The target is the YbaK/prolyl-tRNA synthetase associated region from Desulfurococcaceae.

Target sequence: MSRRGTPERVRGLLEEKGVWYRFYEFPEHTATVEAAVKQVGADPGRIIKTLILIDDEGNYVAAIIPGNKRLSLEKLSRIIGKKLRLARAREVEKATGYPVGAVPPVGHGLKTYVDREVLNVETVIGGGGSTHSLLEMRTKDLLALIQPTVSDIAE

Starting minibinder sequence: MELSPDMEKLIEEVAKSAAEKLKDVKDPEAIALKAFDSIMMYSTSLSPAELKEFIEEDPEDMAIFNKLKELIKELKQ

Co-folded model of the target and the binder:
Amino acid sequence: MSRRGTPERVRGLLEEKGVWYRFYEFPEHTATVEAAVKQVGADPGRIIKTLILIDDEGNYVAAIIPGNKRLSLEKLSRIIGKKLRLARAREVEKATGYPVGAVPPVGHGLKTYVDREVLNVETVIGGGGSTHSLLEMRTKDLLALIQPTVSDIAE
Amino acid sequence: MELSPDMEKLIEEVAKSAAEKLKDVKDPEAIALKAFDSIMMYSTSLSPAELKEFIEEDPEDMAIFNKLKELIKELKQ
């Protein structure tokens, strides 16, 4: 049975794995980087975004980059060896179970590429599984859970 | 096209924020493109024209974009 992504699902995963996290829920949305910075207030440098891409064979991949950077499709395409486009809103939800703007950095099950600059902070703040929640976790725990390819993919 | 309740709520909230932030921009479509870019977290080098072409290729993206534009137009009255 297919299940919708929820904040409870991603928190349940982290609790099952014994991973420290901090969860934030807000009356106003956090589905854009600017909104997330506004709601958190401090440490905008810890904000990350999880972008979903589709390759020319129809496979989904995830890219995690700092919130203040842009994904380079060219750099990522060279690493993967395939042409890429950004996933559309319905494709994000199909691929991850989460609505666009809500995708957590873990729990989606996709092969993940992480920009090397994400490793510059000890904790990261990303989507919390809804458009009104954020999730903070240790960067090293993120890497251990998703075992990504770490590379230079942002600009 | 029918959008999910979560998407409808997000569109409404982002349209309000964008209309307030970009209140000096007269063209509701220009504001809607920036709002759409923010929702999708597109952090690529697409120009406004390229983004609009990308949106126009997909009925759901068009529905999201049109709803953003509609709400922004109302808010600027």

All structures and binding effects described here are computed, not measured.

For the S38T/D58L variant, predicted affinity falls sharply relative to the starting design, which serves as the first template. In that design, S38 on the binder's second helix rests against target T32, while the binder's loop residue D58 lies against target R88 and forms a salt bridge with R90. Leucine cannot keep that charge pairing, and threonine adds a branch close to the backbone. The variant has no reliable modelled pose, so neither mutation can be singled out.

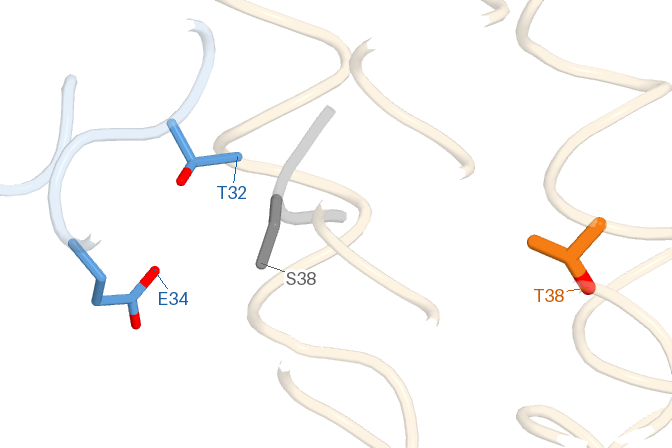
S38T near target T32 and E34, with the variant laid onto the earlier pose (old side chain gray, new one orange, target residues blue). Only one of the repeated predictions is pictured each time, with dashes for its possible hydrogen bonds; the discussion ignores those that don't recur across predictions.

Predicted engagement of the target by the D58S variant is essentially unchanged. Serine gives up the salt bridge to target R90 but stays against R88. The bridge therefore seems dispensable, and its loss alone is unlikely to explain the preceding result. The template keeps D58.

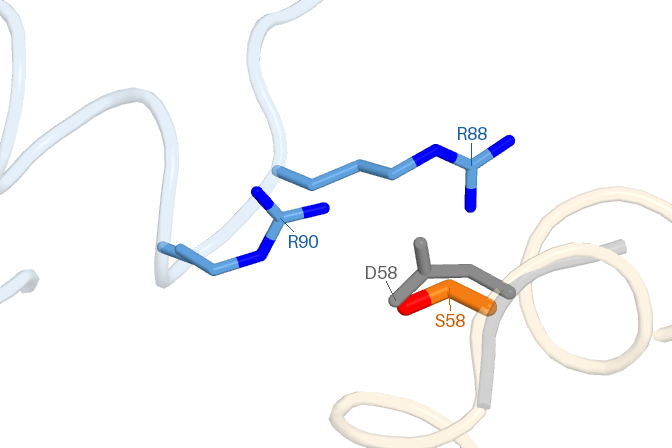
D58S with target R88 and R90.

The I64L variant is predicted to leave the binder about as able to bind as before. I64, on the fourth helix, only grazes target A89, and leucine makes no lasting contact. Exchanging similar hydrophobic residues at the margin appears to matter little, and I64 stays.

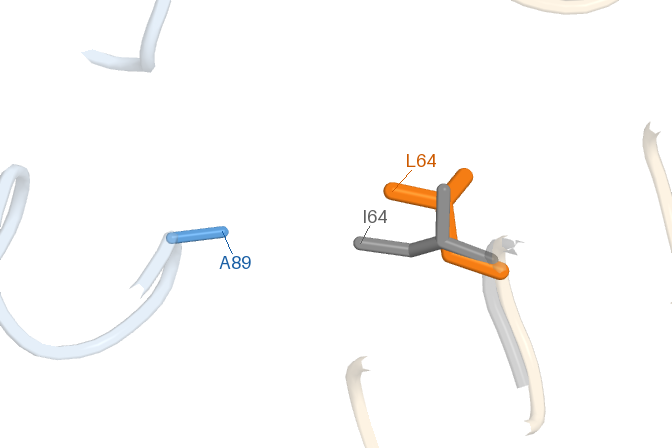
I64L with target A89.

The I39M variant is expected to gain affinity, and it becomes the template. Both side chains, on the second helix, only brush target A31, T32, V100 and G101, so the local contacts do not explain the gain. Elsewhere, binder S17 gains a hydrogen bond to target H29 and binder M41 settles against target K49, while binder L10 leaves H29 and A31. Flexible, unbranched methionine may let the helices seat a little differently.

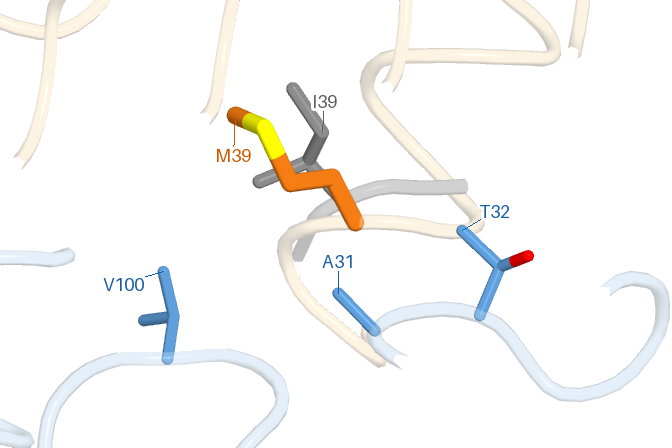
I39M with target A31, T32 and V100.

When the E13R/F54L variant is assessed, it is predicted to bind less strongly than the template. E13, on the first helix, lies against target H29 and hydrogen-bonds to H132; arginine keeps only the H29 contact. On the third helix, leucine preserves the contact and backbone hydrogen bond that F54 makes with target R88, but no longer reaches L86. Either loss could contribute, and the template is unchanged.

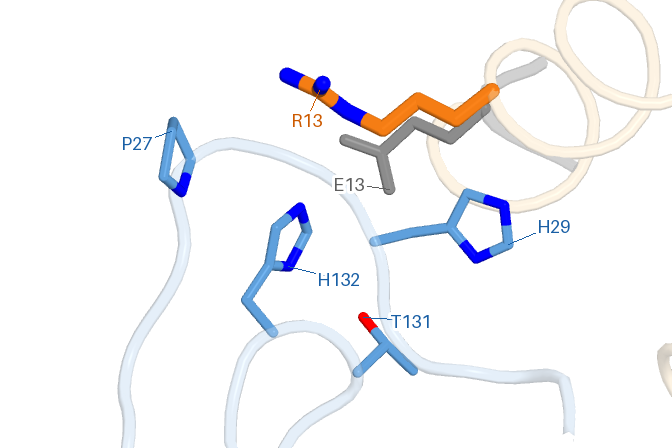
E13R with target P27, H29, T131 and H132.

All told, the Y42N/I55R variant binds more weakly in the model and is set aside. Y42, in the loop after the second helix, covers target L86 and hydrogen-bonds to the backbone of A87. The small, polar asparagine does neither, only skimming target V33, K49, L51 and G101. Position 55, on the third helix, remains at the fringe of target R88, though arginine brings a like charge there. The pose shifts, and binder S17, K21 and S38 lose their contacts with target H29, E34 and T32, respectively. Uncovering L86 is a plausible cause, but it cannot be separated from I55R.

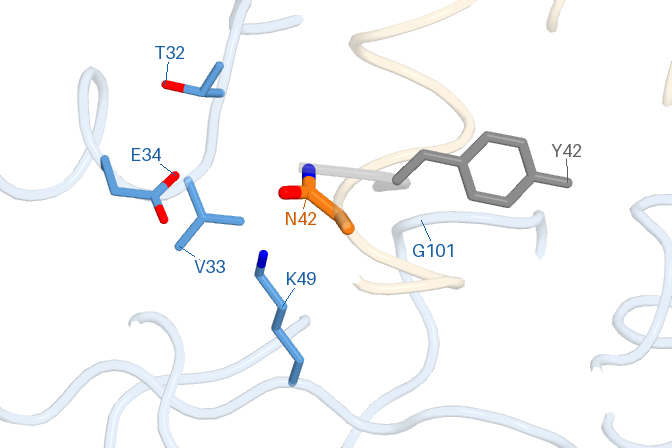
Y42N near target T32, V33, E34, K49 and G101, with the old binder laid onto the new pose.

For the K21R/Y42F variant, predicted affinity rises, and both mutations enter the template. Arginine on the first helix lies against target E34, as lysine did, and its broad guanidinium group may suit that acidic neighbour better. Phenylalanine still covers target L86 but lacks the hydroxyl for bonding to the A87 backbone. As no contact is gained, the contacts alone do not reveal the source of the improvement.

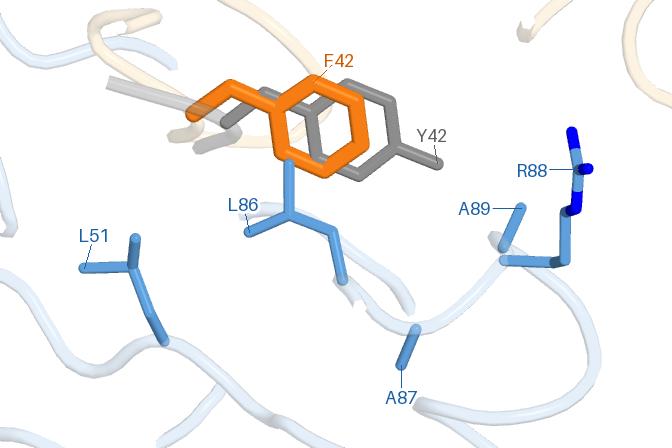
Y42F with target L51, L86, A87, R88 and A89.

Modelled engagement of the target wanes in the E13Q/R21K variant, which is not retained. Glutamine keeps both the contact with target H29 and the hydrogen bond to H132, but it removes a negative charge. The restored lysine is only loosely in touch with target E34. The result is consistent with a preference for glutamate at 13, arginine at 21, or both.

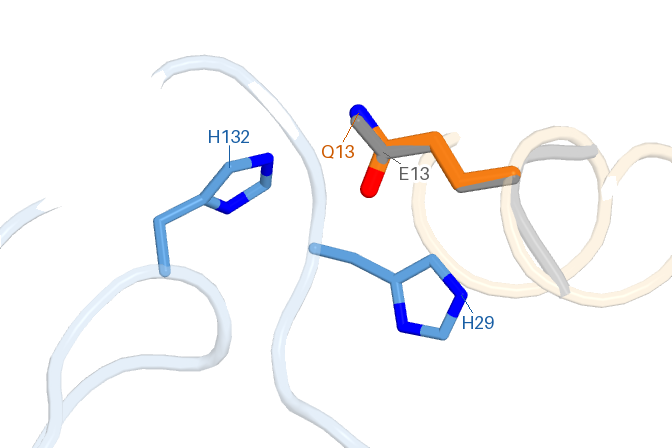
E13Q with target H29 and H132.

The F42Y variant is predicted to bind about as well as the template, which keeps F42. Either ring rests on target L86, and the hydroxyl does not recover its bond to A87. Since undoing Y42F has no clear cost, K21R is the likelier source of the gain from that pair.

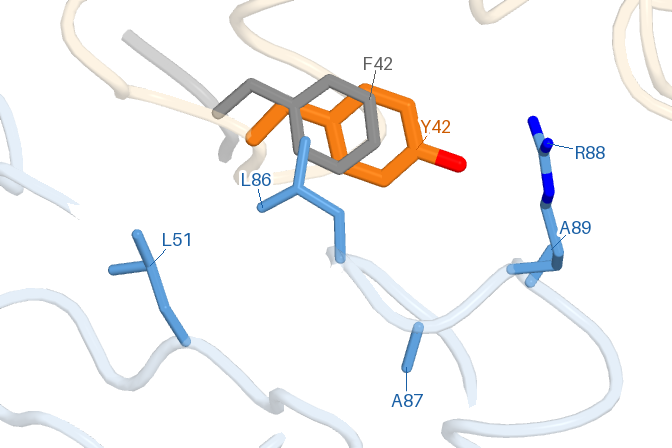
F42Y with target L51, L86, A87, R88 and A89.

The E13R variant is expected to lose a great deal of affinity and is discarded. On its own here, arginine gives up both target H29 and H132 and merely grazes E28, A31 and T131. Binder S17, R21 and S38 also lose their contacts with target H29, E34 and T32. A long, positive side chain seems poorly suited to this pair of histidines, and its effect appears to spread along the interface.

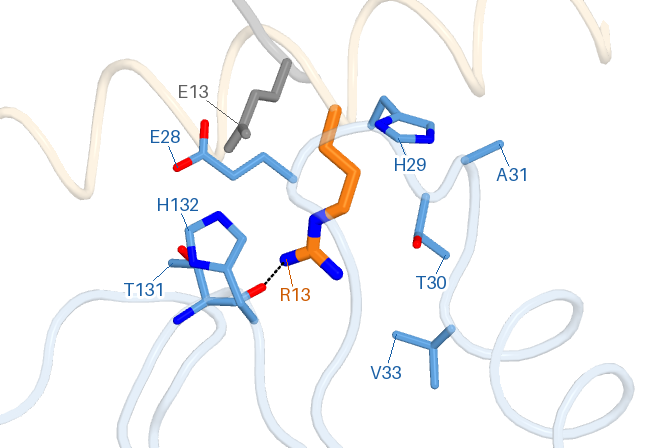
E13R with target E28, H29, T30, A31, V33, T131 and H132.

Assessed against the template, the V14Y variant is predicted to bind less strongly. V14, on the first helix, sits just at the edge of target H29 and T32, whereas tyrosine presses against H29 and T131. The added bulk seems to displace its neighbours: binder E13 trades its hydrogen bond to target H132 for one to T131, binder L10 leaves T131, and binder R21 leaves target E34. More contact at one position need not help the whole, and valine stays.

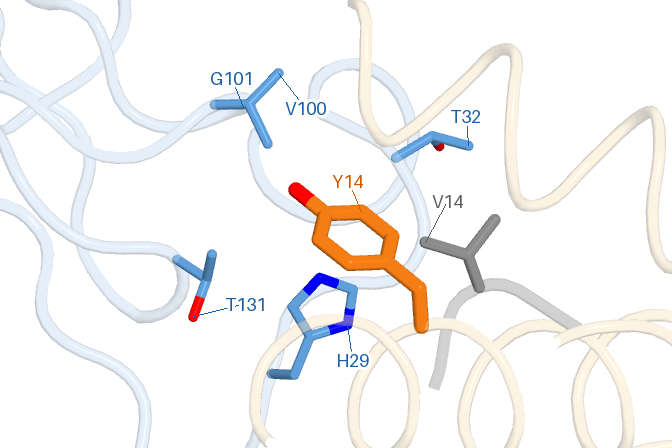
V14Y with target H29, T32, V100, G101 and T131.

Overall, the L10Q variant has weaker computed binding, so L10 is kept. Glutamine preserves this first-helix position's contact with target T131 and adds a hydrogen bond to the backbone of V100. The contacts do not account for the decline, though the new bond may fail to repay the cost of removing water from a polar amide.

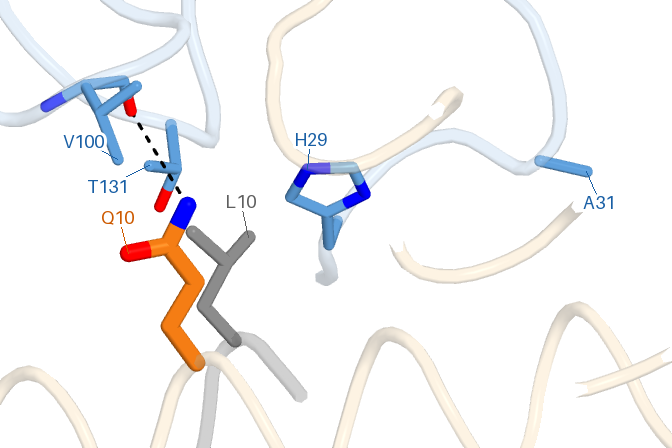
L10Q with target H29, A31, V100 and T131.

For the M41Y variant, predicted affinity stays roughly level. M41, just after the second helix, lies against target T32 and K49. Tyrosine keeps these contacts and extends to A31 and G101, while binder S43 loses contact with target R70. The site evidently has room for a ring without rewarding it, and M41 remains.

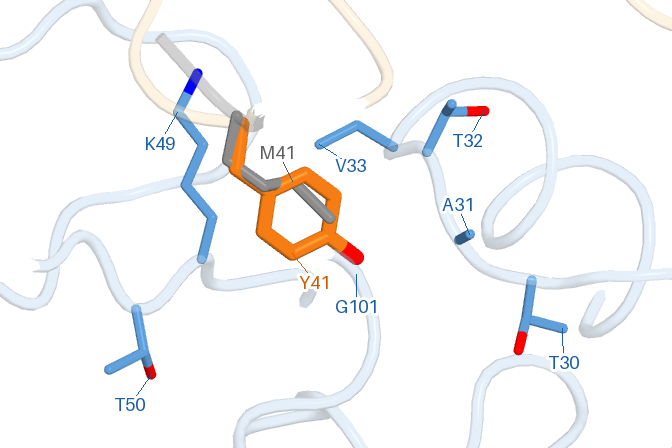
M41Y with target T30, A31, T32, V33, K49, T50 and G101.

Predicted engagement drops steeply in the E13Y/F54L variant, which is not carried forward. Tyrosine lies against target E28 and H29 and bonds to the H29 backbone, but the bond to H132 disappears, as does that between binder S17 and target H29. Leucine at 54 again holds target R88 and loses L86. The mutations cannot be separated, although every variant that replaces E13 has fared worse than its template.

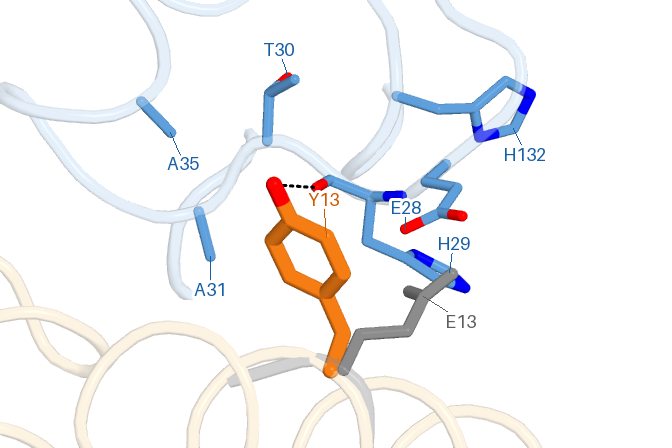
E13Y with target E28, H29, T30, A31, A35 and H132.

The F42L variant is modelled as no more or less able to bind, and F42 stays. Leucine covers target L86 as phenylalanine does. Nearby, binder D37 gains a salt bridge with target R70, and binder S43 shifts its packing from R70 to K49. Position 42 thus seems to need hydrophobic bulk more than an aromatic ring.

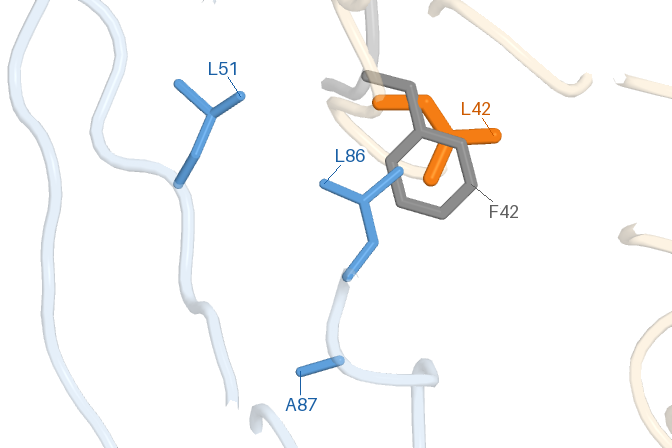
F42L with target L51, L86 and A87.

The M40Q/T44I variant is expected to lose affinity, leaving the template as it is. M40, at the end of the second helix, nestles against target R88, A89 and V100, whereas polar glutamine only brushes the last two. In the following loop, T44 now scarcely reaches target R70; isoleucine makes a backbone hydrogen bond to it and contacts L71, L73 and L86. Binder F54, however, loses target L86. The loss of methionine packing may outweigh the new contacts, or isoleucine may crowd the loop.

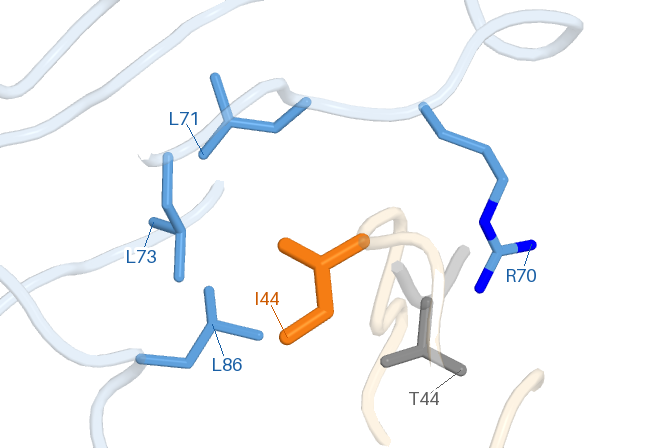
T44I with target R70, L71, L73 and L86.

On assessment, the T44G variant is predicted to bind far more strongly, and it becomes the template. Glycine turns a marginal approach to target R70 into a backbone hydrogen bond. Binder L46, E60 and D61 gain contacts with target L86, R90 and R88, respectively, while binder S45 loses its bond to target E155. The isoleucine variant and the starting design also have the R70 bond, so it is probably not the whole explanation. Glycine allows backbone angles that branched residues resist, and may let the loop and the helices beyond it settle closer to the target.

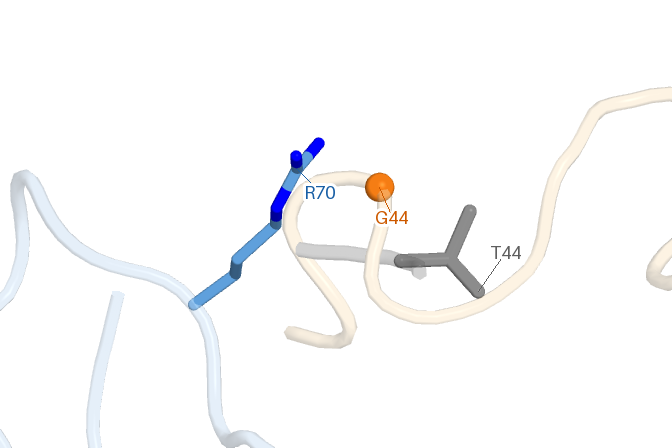
T44G with target R70.

All told, the E20Q variant binds no differently in the model, and E20 is retained. Both residues, on the first helix, make only glancing contact with target K38, so the charge there seems to contribute little. The salt bridge between binder D6 and target R4 also disappears without evident cost.

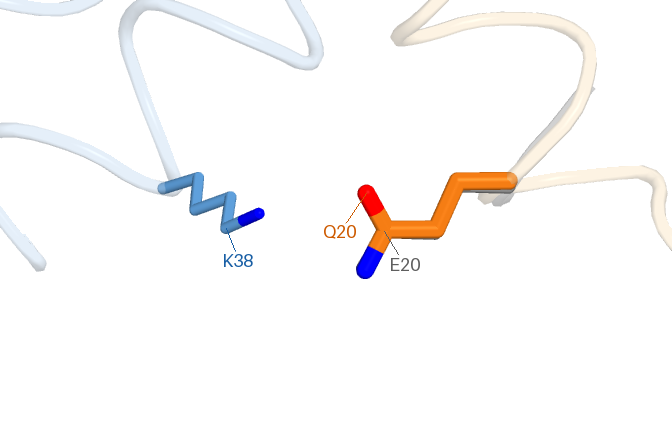
E20Q with target K38.

For the F42M/E60W variant, predicted affinity falls, and neither mutation is kept. Methionine still rests on target L86, and tryptophan on the fourth helix still rests on target R90, so the contacts do not explain the result. Methionine may cover L86 less firmly, or removing a negative charge beside R90 may be costly.

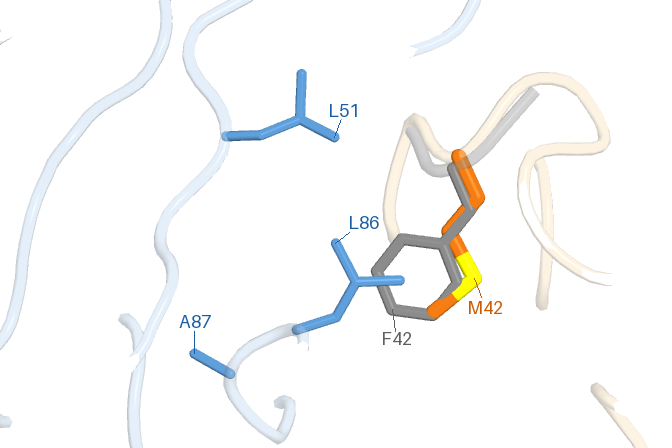
F42M with target L51, L86 and A87.

The best design overall carries K21R, I39M, Y42F and T44G. It has a confidently modelled interface and is predicted to bind far better than the starting design.

Final sequence: MELSPDMEKLIEEVAKSAAERLKDVKDPEAIALKAFDSMMMFSGSLSPAELKEFIEEDPEDMAIFNKLKELIKELKQ

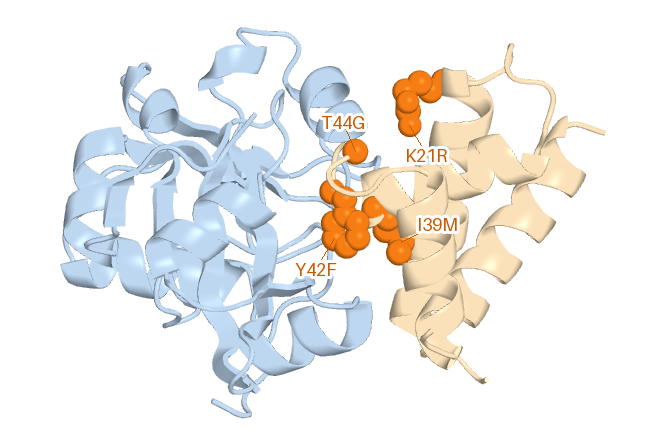
The final complex, with the target pale blue, the binder pale orange and the side chains that differ from the start as orange spheres.

Against this target, the predictions favor a first helix with glutamate at 13 facing target H29 and H132, supported by S17, and with arginine at 21 beside target E34. They prefer leucine to glutamine at 10 and valine to tyrosine at 14. In the centre, they favor methionine at 39 near target V100, and the best design keeps M40 against target R88, A89 and V100. Position 41 accepts methionine or tyrosine, and position 42 accepts phenylalanine, tyrosine or leucine over target L86, which binder L46 and F54 also contact. The largest predicted gain comes from glycine at 44, in a loop that hydrogen-bonds to target K49, R70 and L71. Binder E57, D58, E60 and D61 form an acidic patch against target R88 and R90, although the charge at 58 appears dispensable.

The predictions argue most clearly against arginine at 13, a bulky ring at 14 and a polar amide at 10. Polar residues at 40 or 42 and a smaller side chain at 54 are also suspect, but appear only in paired mutations. Conservative changes at the peripheral positions 20 and 64 offer no predicted benefit.